Q: The target is a glutaredoxin domain-containing protein from an unclassified Corynebacterium.

Target sequence: MTYHATVYSAPGCQRCRITALQLQKMGVDTTTVQIADHPDKAADMRARGELTLPLVEVSDEDGERFRWTDMRKDNLDALKALVNT

Starting nanobody, numbered sequentially along the chain: QVQLQESGGGLVQAGGSLRLSCAASGGTFDIDSMAWFRQAPGKAREFAAGINWYDGSTDYEDSVKGRFTISRDNAKNTMYLQMNSLKPEDTAVYYCAATYMQLYGKFDHEALYKYWGKGTQVTVSS

All structures and effects here are computed predictions of the binding interface, not measurements.

What does the replacement M101→A in the binder's CDR3 do?

A: Predicted affinity falls. The binder's M101 lies against target F66, W68 and N75, spanning a strand and a helix, and the alanine design has no reliable modelled pose. A methyl group probably cannot fill the space that the long, flexible methionine occupies. The starting design remains the baseline.

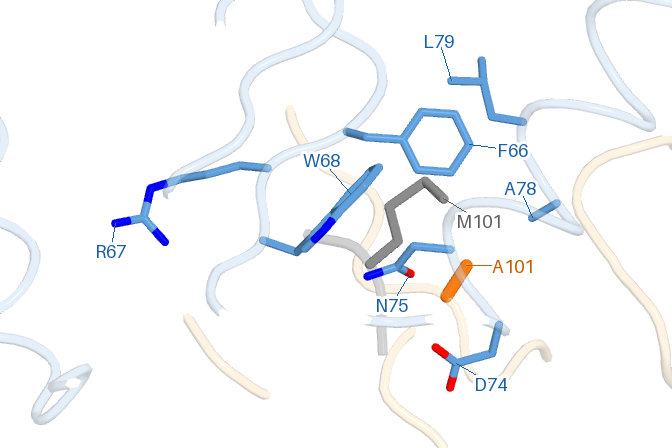
M101→A near target F66, W68 and N75, with the old side chain gray, the new one orange and target residues blue. Each close-up shows one of several predicted models, with close polar atoms joined by dashes; the discussion ignores those that don't recur across predictions.

Q: What about G105→L, further along CDR3?

A: Predicted affinity is much lower, so glycine stays. G105 only grazes target R65, and with leucine the binder cannot be placed with confidence. The loop may need glycine's backbone freedom here, or may simply lack room for a side chain.

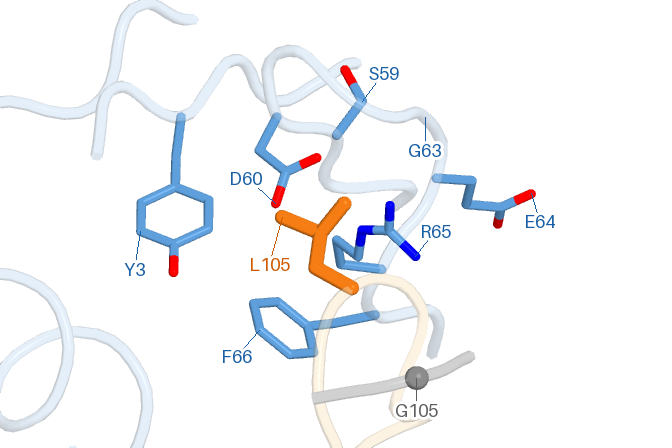
G105→L laid onto the earlier design's pose, near target E64, R65 and F66.

Q: How does L103→Y fare in the same loop?

A: It is predicted to be very damaging and is dropped. The binder's L103 rests on the ring of target F66, while the tyrosine design has no dependable pose. Although two aromatic rings can pair well, this site may not accommodate tyrosine's larger, rigid shape.

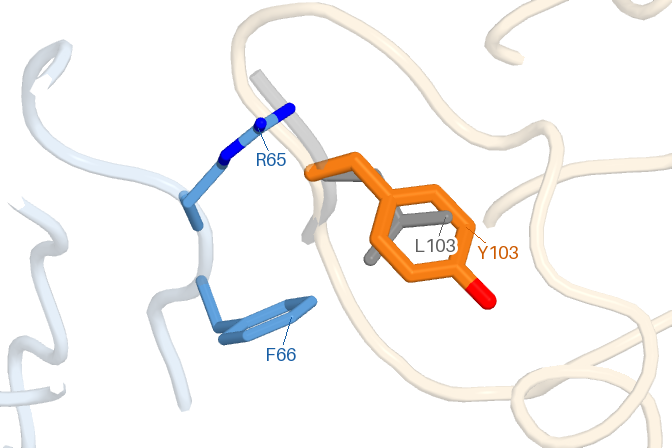
L103→Y beside target R65 and F66.

Q: And T99→Y, near the start of CDR3?

A: Predicted affinity drops sharply, and the baseline is unchanged. T99 makes only glancing contact with N75 on a target helix. Where the tyrosine design would sit is uncertain, but a bulky ring could crowd that helix or disturb the base of the binder's loop.

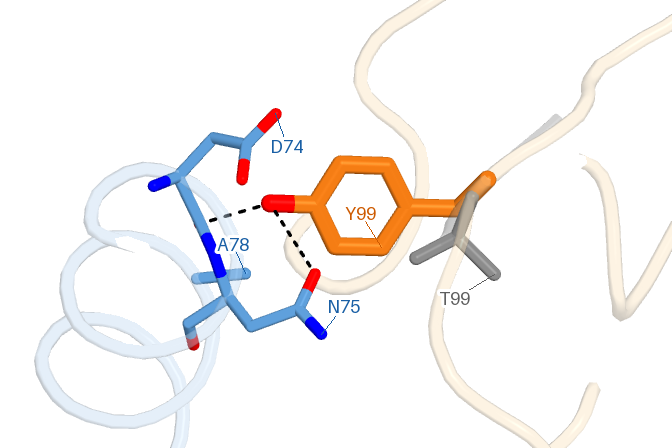
T99→Y near target D74, N75 and A78.

Q: What comes of Y54→W/Y100→N/Y115→R?

A: The set is predicted to be tolerated, with no clear gain, and is not kept. In CDR2, W54 leans on target R48 as tyrosine did. In CDR3, N100 trades tyrosine's packing on target R72 and D74 for a hydrogen bond to D74, and R115 loses Y115's faint touch on D74.

Nearby, binder K106 shifts its packing from target R65 to D60 and E64, while binder Y104 loses its contact with E64 and a backbone hydrogen bond to R65. Gains and losses may cancel.

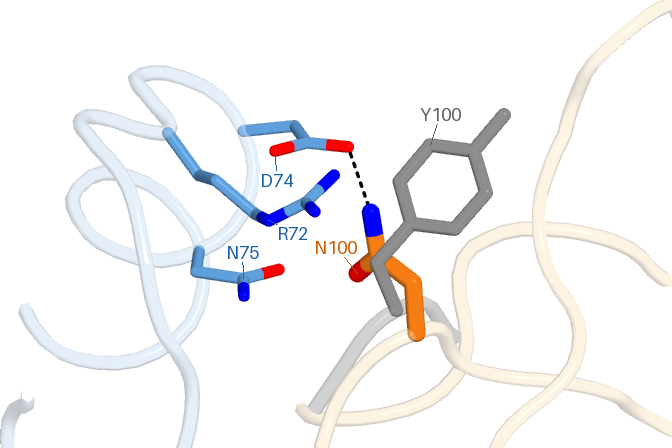
Y100→N beside target R72, D74 and N75.

Q: What happens with G105→R/K106→F/L112→G, all in CDR3?

A: Predicted affinity is far lower, and none is carried forward. In the baseline, G105 brushes target R65, K106 forms a salt bridge with D60 and lies along R65 and F66, and L112 contacts F66 and L82. The new design yields no trustworthy pose. Losing the glycine, the lysine's charge or the leucine's nonpolar bulk could each hurt, and their effects cannot be separated.

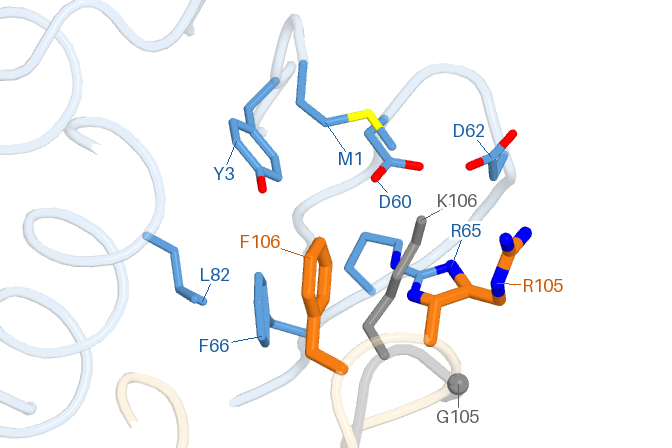
G105→R and K106→F near target D60, R65 and F66.

Q: How about L103→F/L112→F?

A: This pair is predicted to be strongly damaging, so both leucines stay. Each touches target F66, and L112 also reaches L82 on the helix. The model cannot settle on a pose with the phenylalanines. Since both remain hydrophobic, size or shape is the likelier problem, though either position could be responsible.

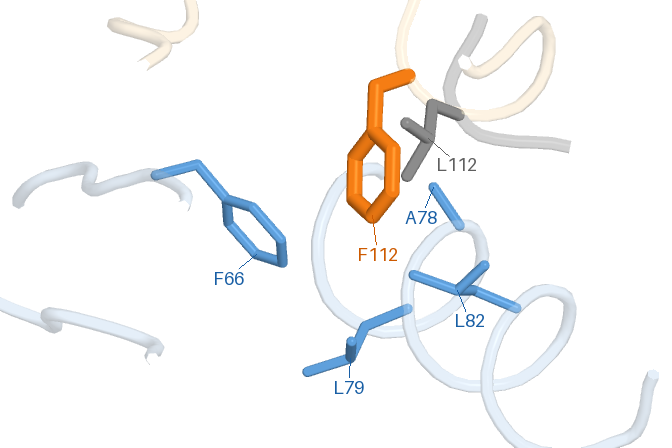
L112→F among target F66, A78, L79 and L82.

Q: What does L103→R do?

A: Predicted affinity falls steeply, and the replacement is discarded. Leucine offers target F66 a compact nonpolar surface, whereas arginine brings a long, positive side chain to a strand already carrying R65 and R67. Repulsion or poor fit is plausible, but no firm pose is available to show either.

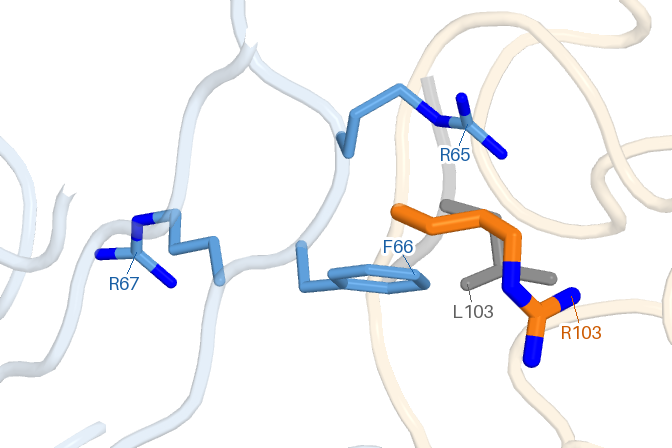
L103→R near target R65, F66 and R67.

Q: And A111→G/Y115→H?

A: Predicted affinity is lower, leaving the baseline as it is. The binder's A111 sits against target A81, and Y115 just skims D74. The new design's placement is unresolved. Glycine removes a methyl contact and may loosen CDR3, but the histidine could also contribute.

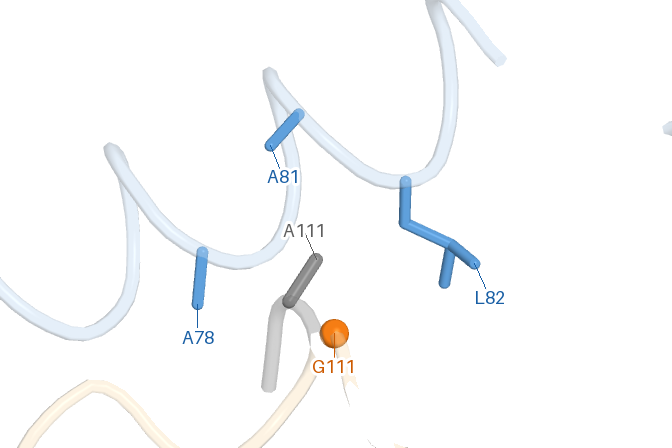
A111→G facing target A78, A81 and L82.

Q: What is the effect of L103→T?

A: It is predicted to be damaging, though less so than tyrosine or arginine, and is not adopted. Leucine's contact with target F66 gives way to an uncertain pose. Threonine is shorter and partly polar, so it probably covers the ring less well.

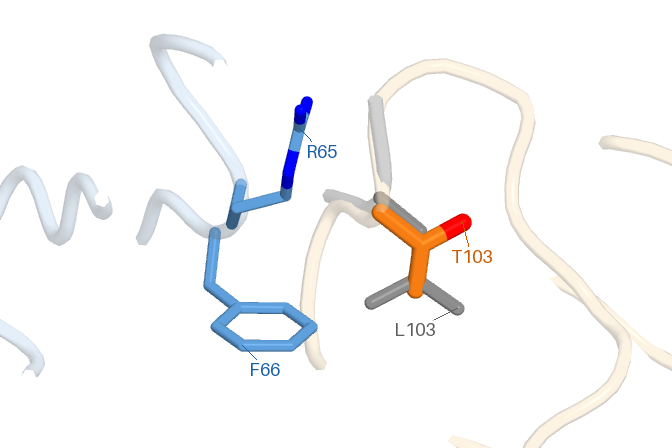
L103→T next to target R65 and F66.

Q: And L103→I?

A: Predicted affinity rises, and this design becomes the baseline. Isoleucine rests on target F66 just as leucine did, so the contacts do not explain the gain. Taken together, the replacements at binder position 103 suggest a preference for a medium-sized aliphatic side chain over an aromatic, charged or small polar one.

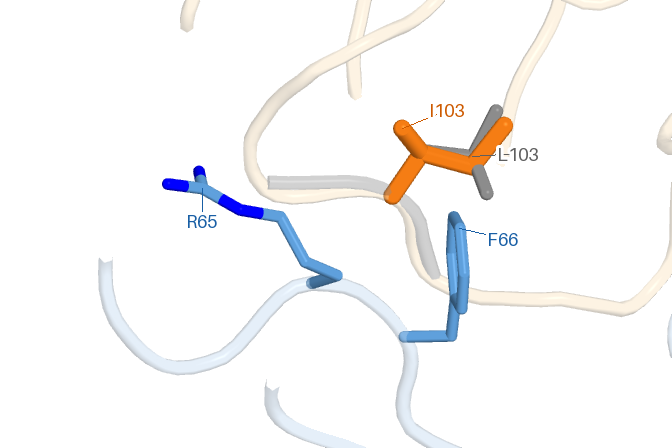
L103→I alongside target R65 and F66.

Q: With I103 in place, what does H109→L do?

A: Predicted affinity is about the same, and histidine is retained. Both side chains lie against target L82 from this part of CDR3. Leucine is a natural partner for another leucine, but it reaches no additional target residue, which may be why little changes.

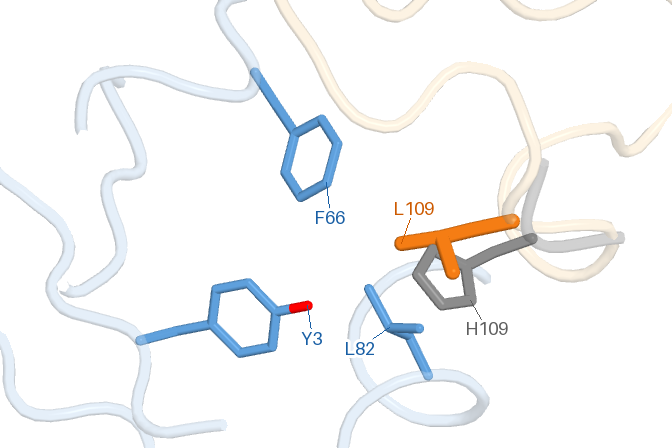
H109→L near target Y3, F66 and L82.

Q: What about L112→F alone on this baseline?

A: Predicted affinity falls, so the design is set aside. In this baseline, L112 contacts target F66, while F112 reaches both F66 and L82. However, binder M101 loses target N75, and binder Y104 loses its hydrogen bond to R48 and its packing on R67. The larger ring seems to gain a local contact at the cost of unseating other parts of CDR3.

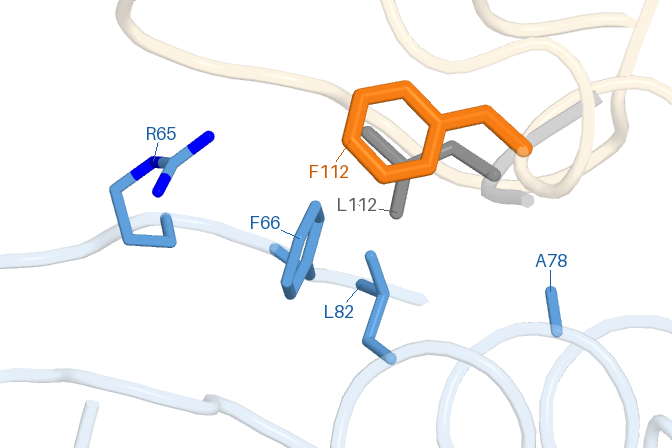
L112→F near target F66, A78 and L82.

Q: How does Y100→H/L112→I compare?

A: It is predicted to be advantageous, and both replacements join I103 in the baseline. Binder position 100 moves from packing on target D74 to packing on R72, with a backbone hydrogen bond to N75. I112 keeps target F66 and adds L82, and binder M101 now reaches L79.

Isoleucine may bridge strand and helix without the disruption seen with phenylalanine, while the smaller histidine may sit better at the polar end of the helix. Neither can be credited alone.

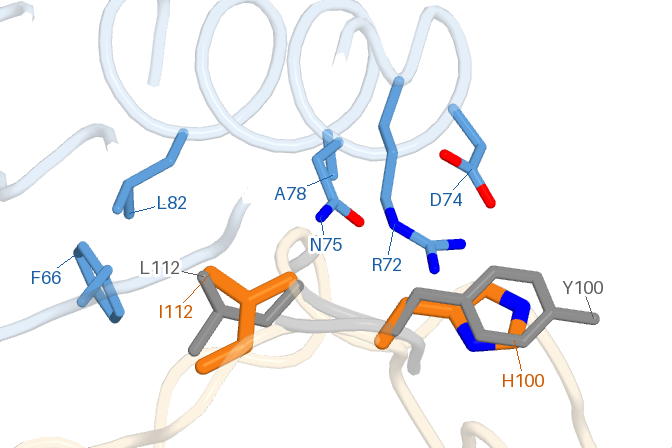
Y100→H and L112→I with target F66, R72, D74, N75 and L82.

Q: What follows from Y104→F in CDR3?

A: It is predicted to be tolerated without a clear benefit, so tyrosine stays. F104 preserves the packing on target E64, R65 and R67 and the backbone hydrogen bonds with R65, and it also touches F66. Binder K106 gains a salt bridge to target D62, while binder Q102 loses a hydrogen bond to R67. The ring and backbone appear to matter more here than the hydroxyl.

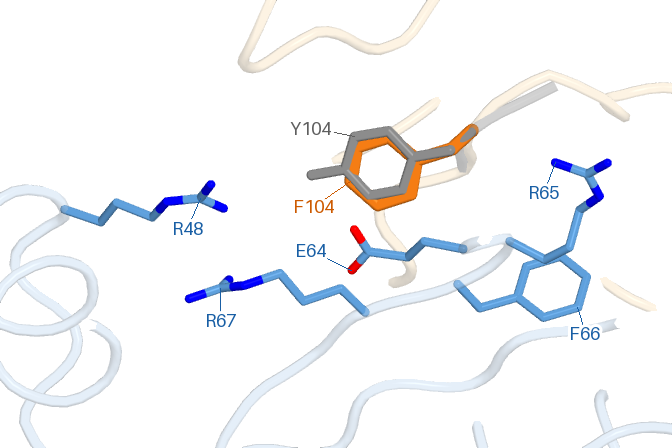
Y104→F near target R48, E64, R65, F66 and R67.

Q: What about D30→K/I103→L/H109→M?

A: Predicted affinity is higher, and this design becomes the baseline. In CDR1, binder D30 had a salt bridge with target R72, whereas K30 only brushes R48 and E50. Position 103 returns to leucine, still against target F66. M109 keeps histidine's contact with L82 and extends to F66.

Methionine's flexible reach could explain the gain, since leucine at 109 contacted only L82 and made little difference. That remains an inference, because the replacements come together, and it does not show that giving up the salt bridge or the isoleucine helps.

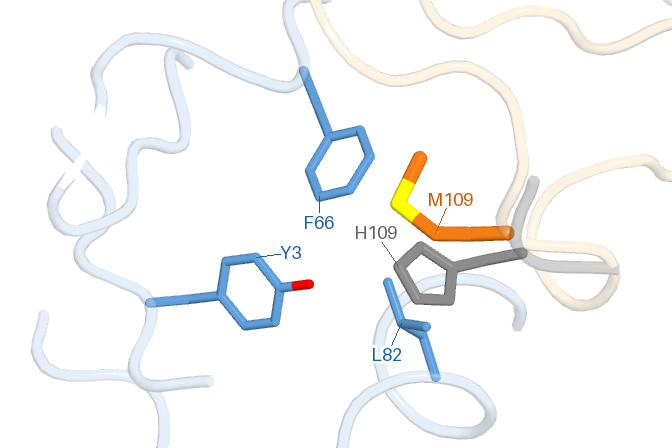
H109→M beside target Y3, F66 and L82.

Q: Which design is best overall?

A: That last one, with a confidently modelled interface and much higher predicted affinity than the start. It carries D30→K/Y100→H/H109→M/L112→I, with the original leucine back at 103.

Final sequence: QVQLQESGGGLVQAGGSLRLSCAASGGTFKIDSMAWFRQAPGKAREFAAGINWYDGSTDYEDSVKGRFTISRDNAKNTMYLQMNSLKPEDTAVYYCAATHMQLYGKFDMEAIYKYWGKGTQVTVSS

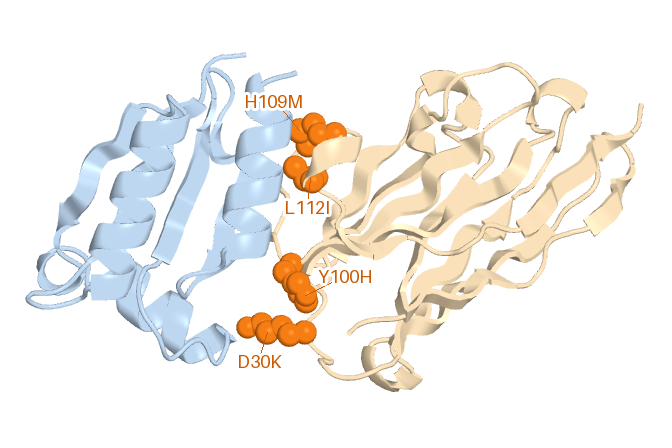
The final complex, with the target pale blue, the binder pale orange and the side chains that differ from the start as orange spheres.

Q: What does this target want from a binder?

A: The predictions favor a CDR3 that covers the nonpolar patch around target F66, W68, L79 and L82 with flexible or branched side chains. On the binder, that means methionine at 101, leucine or isoleucine at 103, and probably methionine at 109 and isoleucine at 112, although those two improve the prediction only in combinations. Binder A111 adds a small contact with target A81 and L82.

Around that patch, the favored design pairs its backbone with the target strand, through binder Q102 to R67 and binder Y104 to R65. Q102 also hydrogen-bonds to target R48, E50 and R67, while position 104 accepts either tyrosine or phenylalanine. Binder H100 meets target R72 and N75, binder K114 forms a salt bridge with D74, and an aromatic ring at binder 54 rests on R48.

The predictions argue against bulk at binder 99 or 105, trimming 101 to alanine, tyrosine, arginine or threonine at 103, and phenylalanine at 112. They favor a close aliphatic fit around target F66 that leaves the neighboring hydrogen bonds in place.